# Substitutions in a nanobody against a bacterial HNH endonuclease

The target is a bacterial HNH endonuclease: MAAWLYDKYPYIKSYLDKPKSLEELQRNVGKLEKGYEVHHIVEQTSAERDGYSREDIDAPDNLVRIPTLKHWEITGWYMAPRKDYSGLSPREYLRGKSWDVRRKVGLDALRKFEVLKP

Starting nanobody (both chains are numbered sequentially): QVQLQESGGGSVQAGGSLTLSCAASGYTYRARFMGWFRQAPGKENEGVAAIFIRAGTITYADSVKGRFTISRDNAKDTVYLRMNSLKPEDTAIYYCASVWVDVVTGEKSFYWGQGTQVTVSS

Computed backbone of the complex, before any changes:
């Protein structure tokens, strides 16, 4: 029973993916597959709010393909207050920060949630 | 090994309420994800609501925000989906799903319940 439903719910199957290299995650961006979606390494909401161009935000080096439920999990992480950010959400912490700081936070989140290899 | 059992489905009139429950049993693992999915006839499976344990957050599909509430009991044996203001479009088989980590080996496993039918009449 549960095993055959596994194949019908690709979002759960992809959630179990082992971590991948950044090169592999970026290489997969053009591949449409259920259970995966395109994710911005530098989180787009905070970057757009702070005036970064869509060209920079959507550049290939800022995109990865990740499991859909990992994208939900990381998005929730960005929105909630964190002790590591002195009670700010990561999204609020990033206000006014450089691209490099944003990218470090984005890559750290991908590692934390076992999408990107350490 | 974790086993998941859904209950609480049934038929209601539009505007009504139901609470689904998902009981976990037989586990020696740590949960990572617990959530609800649904499939209506002729439609794709969709995520409804999820608890992400490490992120400490809850996420809902846009179609159910404000109407549905997911919760977990203090003993962490049962996950609930309280469904209010039900619409005919909510008619579907609802499935509980979870991802668990074996505390000894570190391996992740997913578990999927058998489903419970929810039918909302006009």
């Amino acid at each position: 029973m549960a095993a055959w439903l596994y194949d019908k719910y690709p979002y759960i199957k992809s959630y179990l993916d082992k971590p991948k290299s950044l090169e592999e995650l970026q290489r997969n961006v053009g591949k449409l597959e259920k259970g995966y979606e395109v994710h911005h390494i530098v989180e787009q909401t905070s970057a757009e709010r702070d005036g970064y161009s869509r060209e920079d935000i959507d550049a290939p080096d800022n995109l990865v393909r990740i499991p859909t439920l990992k994208h939900w999990e990381i998005t929730g992480w960005y929105m909630a207050p964190r002790k590591d950010y002195s009670g700010l959400s990561p999204r609020e912490y990033l206000r006014g920060k450089s691209w490099d700081v944003r990218r470090k936070v984005g890559l750290d989140a991908l590692r934390k949630f076992e999408v990107l290899k350490p | 090994q974790v086993q998941l059992q859904e209950s609480g489905g049934g038929s209601v009139q539009a505007g009504g309420s139901l609470t689904l429950s998902c009981a976990a049993s037989g586990y020696t693992y740590r949960a990572r994800f617990m959530g609800w999915f649904r499939q209506a006839p002729g439609k794709e499976n969709e995520g409804v609501a999820a608890i992400f344990i490490r992120a400490g957050t809850i996420t809902y599909a846009d179609s159910v925000k404000g109407r549905f509430t997911i919760s977990r009991d203090n003993a962490k044996d049962t996950v609930y989906l309280r469904m209010n203001s039900l619409k005919p479009e909510d008619t579907a088989i609802y499935y509980c799903a979870s991802v668990w980590v074996d505390v000894v080996t570190g391996e992740k496993s997913f578990y999927w319940g058998q489903g419970t039918q929810v039918t909302v009449s006009s």

All structures and binding outcomes below are computational predictions, and none has been measured.

## F52G

F52G, in the binder's CDR2, scores far below the starting design, the first incumbent. F52 packs against target L69, W72 and E73, whereas the glycine candidate cannot be docked with confidence. Removing the ring probably empties a central part of the interface.

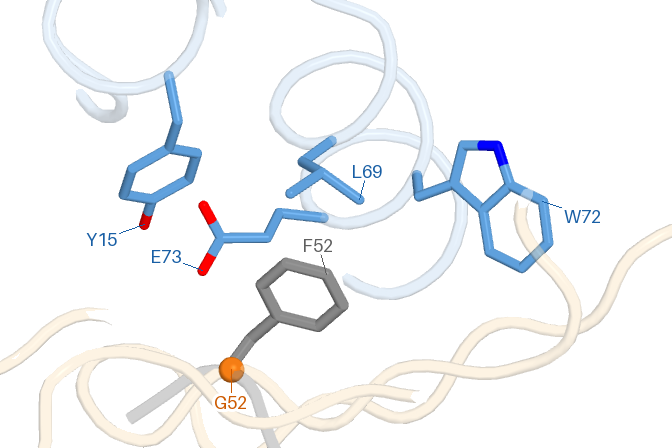
F52G near target Y15, L69, W72 and E73, with the old side chain gray, the new one orange and target residues blue. Only one of the repeated predictions is pictured each time, with dashes for its possible hydrogen bonds; the text follows the consensus of the predictions, so the two can differ.

## S109Y

The CDR3 substitution S109Y is predicted to be tolerated. Neither serine nor tyrosine keeps a contact with the target, which may explain the indifference to size. Elsewhere, binder F110 gains target L5 and binder F37 loses L69. The incumbent stays.

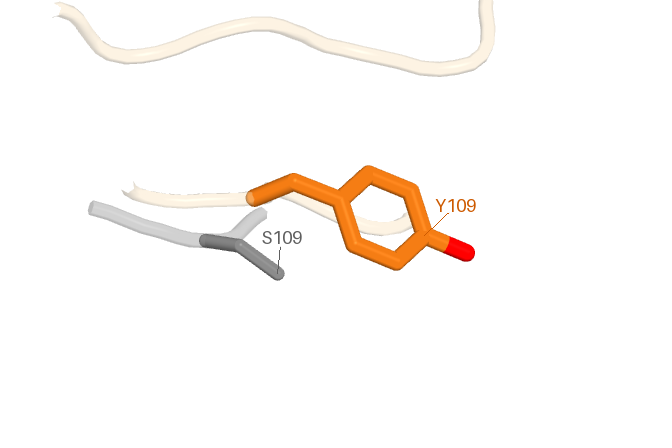
S109Y, with no target residue near enough to draw.

## F52D

F52D scores far below the incumbent. The packing on target L69, W72 and E73 gives way to an uncertain binding mode. A short, charged aspartate is presumably a poor partner for leucine and tryptophan, especially beside an acidic residue.

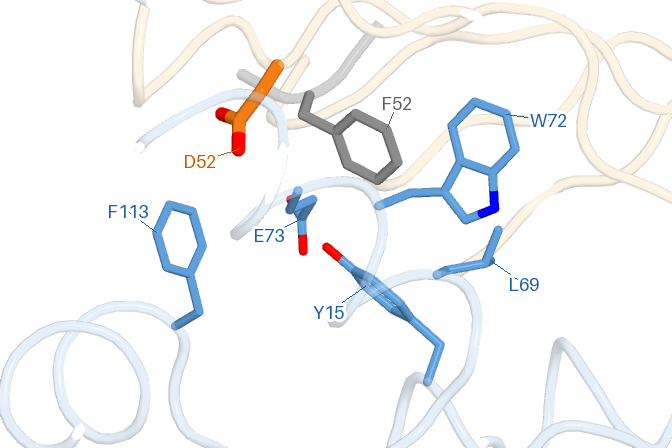
F52D with target Y15, L69, W72, E73 and F113.

## R54H

R54H, in CDR2, scores level with the incumbent and is not kept. Arginine forms a salt bridge with target E114 and a hydrogen bond to the K112 backbone, but lies near the like-charged K70. Histidine instead packs on target F113, while binder R32 picks up a salt bridge to E114, possibly compensating.

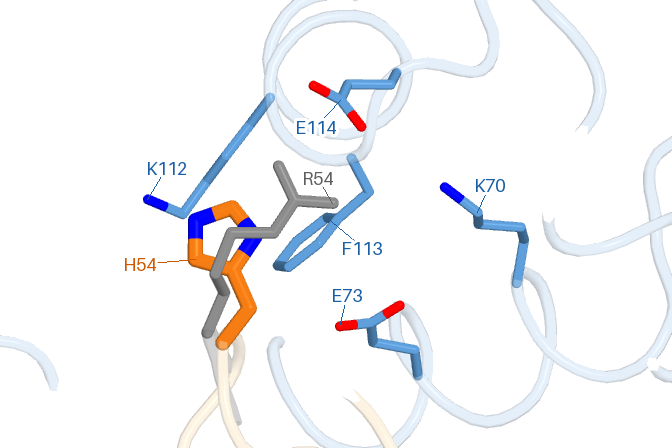
R54H with target K70, E73, K112, F113 and E114.

## F52Y

F52Y is predicted to be severely damaging. Although it only adds a hydroxyl to the ring that contacts target L69, W72 and E73, no reliable complex emerges. The site may have little room for an extra polar group.

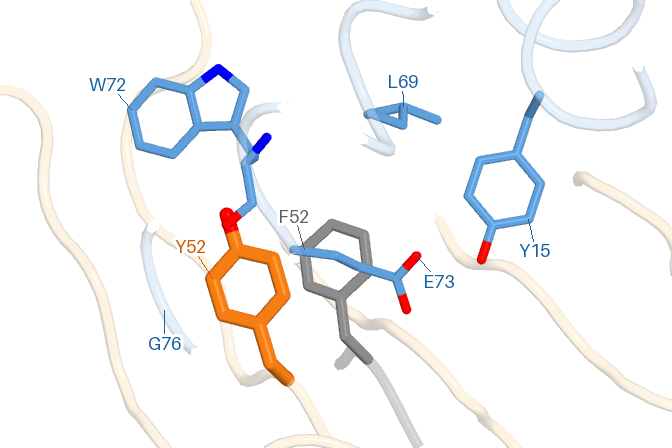
F52Y with target Y15, L69, W72, E73 and G76.

## R32E

With R32E in CDR1, the candidate scores above the incumbent and replaces it. Arginine only grazes target Y15, whereas glutamate accepts a hydrogen bond from it, which plausibly outweighs the nearby negative charge of target E114. Binder R54 also gains a salt bridge to E73 and packing on F113, while binder F33 loses Y15.

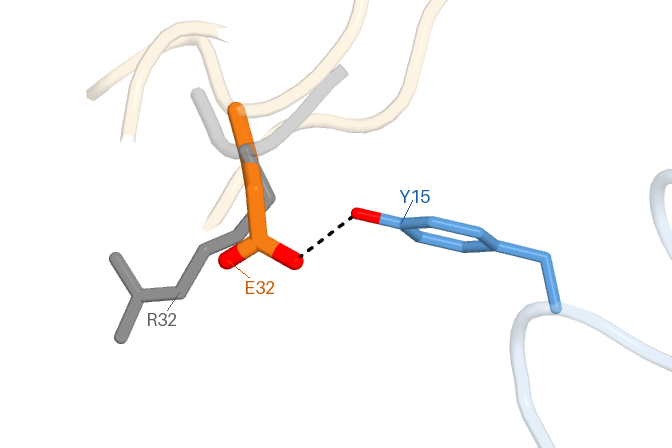
R32E beside target Y15.

## K108E

The CDR3 charge reversal K108E falls far below the incumbent, which now carries R32E. Lysine packs on target L16 and pairs with E114. Glutamate does neither and sets a negative charge near E114, so attraction probably turns to repulsion. Binder E32 also loses its hydrogen bond to Y15.

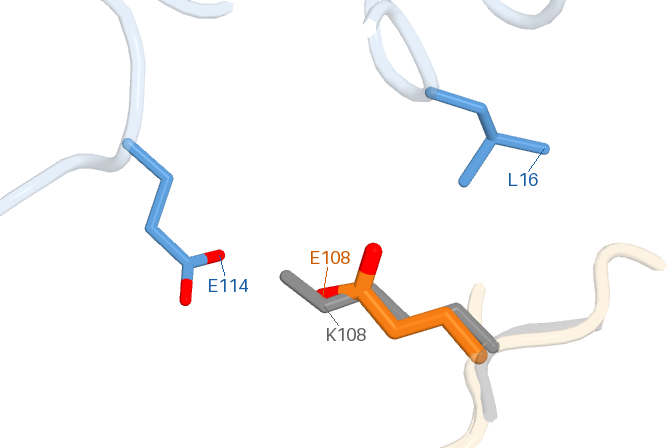
K108E with target L16 and E114.

## G56D

G56D, in CDR2, is predicted to be advantageous, making R32E/G56D the incumbent. Glycine has no persistent contact, and aspartate only brushes target R82. Binder A55 gains packing on E73 as R54 loses its salt bridge there. Charge complementarity with R82 may help, but these contacts do not clearly explain the gain.

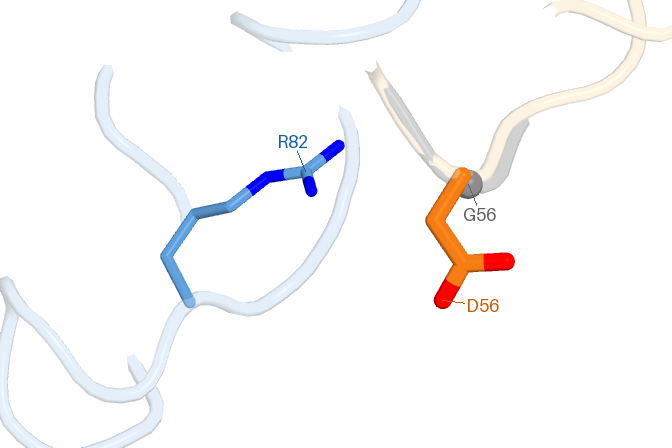
G56D beside target R82.

## A55I

A55I scores below the incumbent. In CDR2, alanine packs on target E73 and F113 and hydrogen-bonds through its backbone to R82. Isoleucine keeps all of this and adds W77, but binder F37 loses I12 and F52 loses L69. The bulkier side chain may push the binder off its hydrophobic contacts.

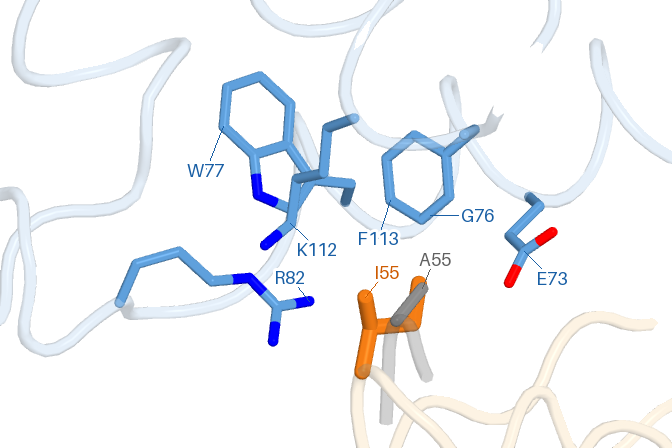
A55I with target E73, G76, W77, R82, K112 and F113.

## F52H

Heavy damage is predicted for F52H. Histidine retains packing on target W72 and E73 but loses L69, and binder F37 loses I12. The smaller, more polar ring appears to cover this surface less well than phenylalanine.

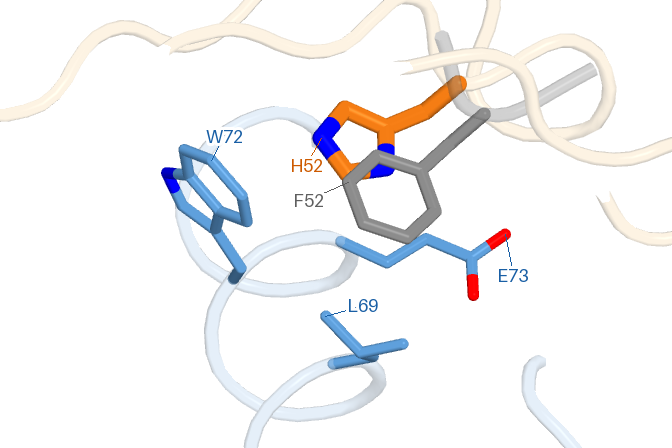
F52H with target L69, W72 and E73.

## F110S

F110S, in CDR3, is predicted to be tolerated, and the incumbent is unchanged. Phenylalanine packs on target Y6, I12 and L16, whereas serine only skims the latter two. Binder F33 and F52 gain packing on Y15 and R54 bonds to the K112 backbone, though E32 loses its hydrogen bond. These shifts may offset the missing ring.

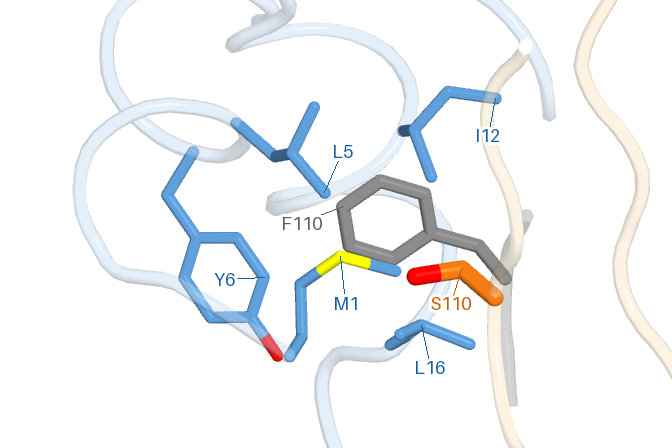
F110S with target M1, L5, Y6, I12 and L16.

## F52Y on the R32E/G56D background

Repeated on the current incumbent, F52Y again scores far below it. This time tyrosine packs on target W72 and E73 and hydrogen-bonds to the L69 backbone, but no longer packs on L69. Binder F37 also loses I12, and A55 loses E73. The polar bond seems a poor exchange for hydrophobic contact.

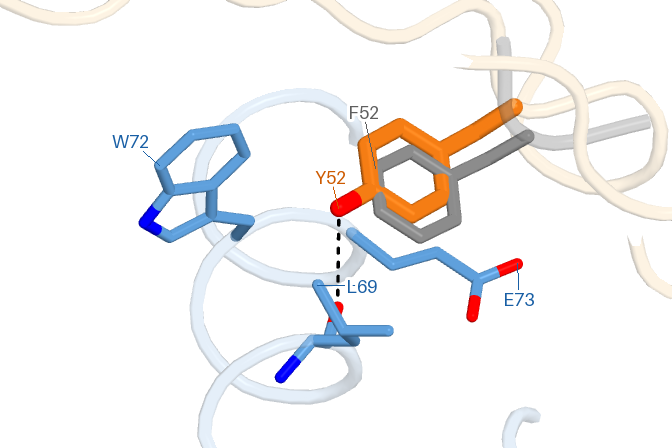
F52Y with target L69, W72 and E73.

## A55Y

A55Y is predicted to be damaging. Tyrosine keeps target F113 and the backbone bond to R82, and trades E73 for W77 and K112. Binder A97, however, loses I12. As with isoleucine, local gains accompany lost packing elsewhere, suggesting that a small residue lets the binder seat better.

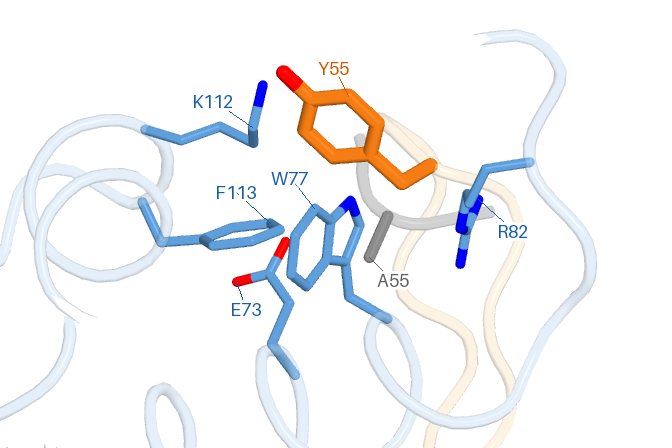
A55Y with target E73, W77, R82, K112 and F113.

## T57S

The CDR2 substitution T57S scores about the same as the incumbent and is not adopted. Both residues pack on target G76, so the methyl group appears dispensable. New bonds from binder R54 to E73 and from T59 to the W72 backbone bring no clear benefit.

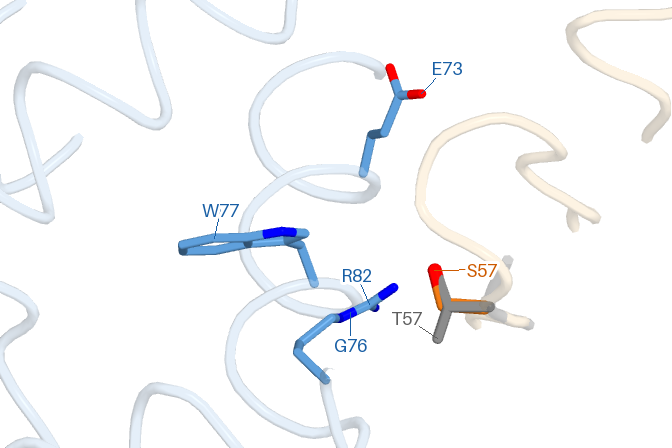
T57S with target E73, G76, W77 and R82.

## F52T

F52T lands far below the incumbent. No trustworthy binding mode replaces the packing on target L69, W72 and E73. Threonine is probably too short and polar to stand in for the ring.

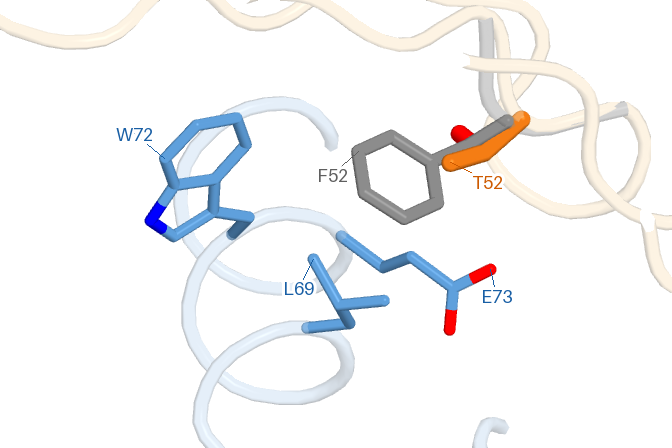
F52T with target L69, W72 and E73.

## F33S

In CDR1, F33S is predicted to be highly damaging. Phenylalanine packs on both target I12 and L69, whereas serine makes only a glancing contact with Y15. Binder E32 loses its hydrogen bond as well, and V99 gains L16. The ring likely matters because it spans hydrophobic residues from separate helical segments.

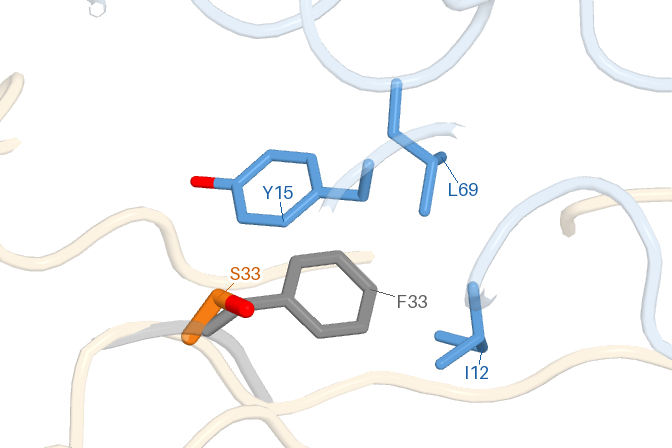
F33S with target I12, Y15 and L69.

## R54A

R54A scores below the incumbent. Alanine escapes the like charge of target K70, but gives up the E114 salt bridge and only lightly contacts E73 and F113. Gains by binder F33, A55 and V99, at Y15, E73 and L16 respectively, apparently fail to compensate.

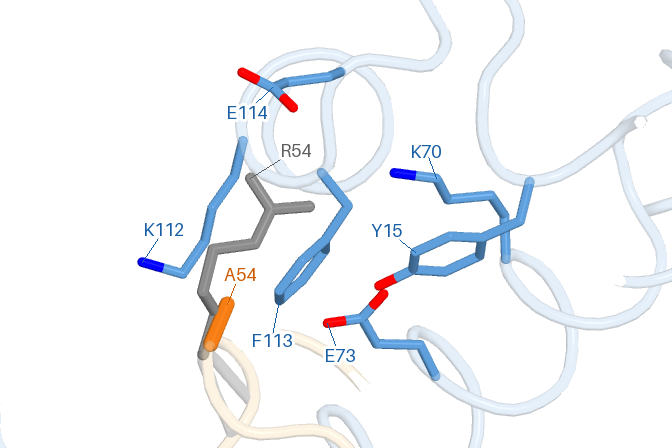
R54A with target Y15, K70, E73, K112, F113 and E114.

## R54M

R54M is also predicted to be damaging. Methionine packs on target F113 without pairing with E114, and the gains elsewhere match those of R54A. Histidine made the same exchange and was tolerated, but binder R32 was then available to pair with E114. With E32 in place, the charge at position 54 may matter more.

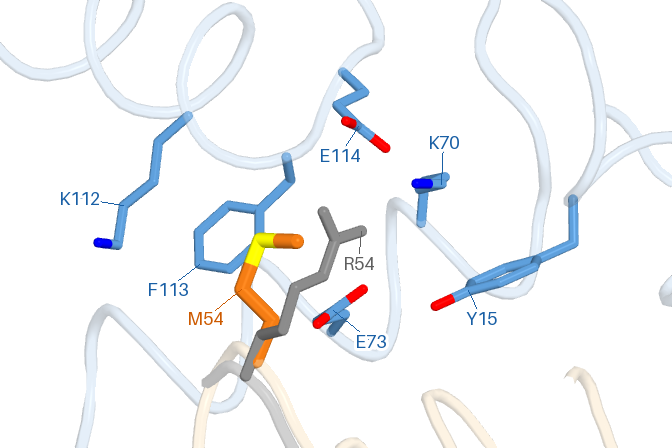
R54M with target Y15, K70, E73, K112, F113 and E114.

## E32R

The reversion E32R scores below the incumbent. The hydrogen bond to target Y15 disappears and arginine finds no lasting contact, although binder F33 gains Y15 and V99 gains L16. Glutamate is thus favored here both with and without G56D.

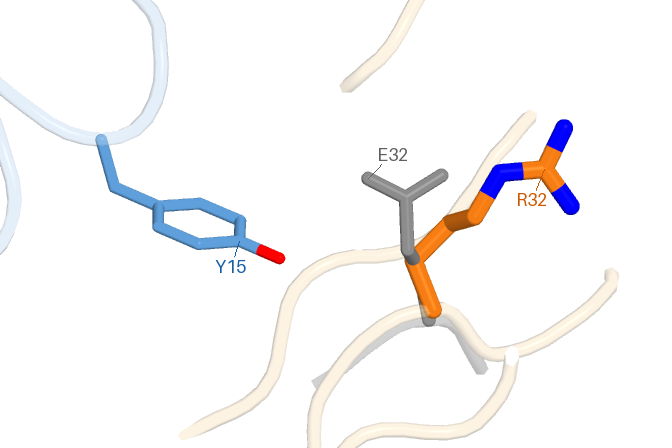
E32R beside target Y15.

## Final design

The best design is R32E/G56D, which scores far above the start and has a moderately confident predicted interface.

Final sequence: QVQLQESGGGSVQAGGSLTLSCAASGYTYRAEFMGWFRQAPGKENEGVAAIFIRADTITYADSVKGRFTISRDNAKDTVYLRMNSLKPEDTAIYYCASVWVDVVTGEKSFYWGQGTQVTVSS

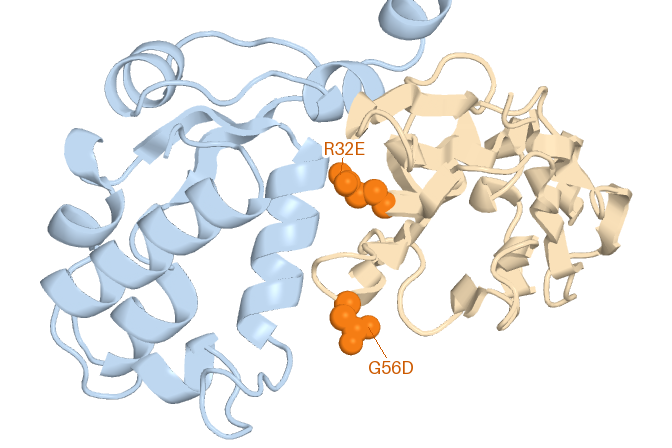
The final complex, with the target pale blue, the binder pale orange and the side chains that differ from the start as orange spheres.

## What the target wants from a binder

The predictions favor phenylalanine at binder position 52, against target L69, W72 and E73, and at position 33, against I12 and L69. Every replacement tried at these positions is strongly disfavored, including tyrosine at 52. Framework residues F37, Y95 and W112 extend the modelled packing across target L5, Y9, Y11 and I12, though their importance is untested.

Around this core, the predictions favor K108 and R54 paired with target E114, E32 hydrogen-bonded to Y15, and D56 near R82, although the role of D56 is uncertain. Binder position 55 does best as a small alanine beside target E73 and F113. There is more latitude at binder positions 57, 109 and 110, where T57S, S109Y and F110S are each tolerated.

The changes to avoid are smaller or more polar residues at binder positions 33 and 52, bulk at 55, a negative charge at 108 and, with E32 present, the loss of arginine at 54.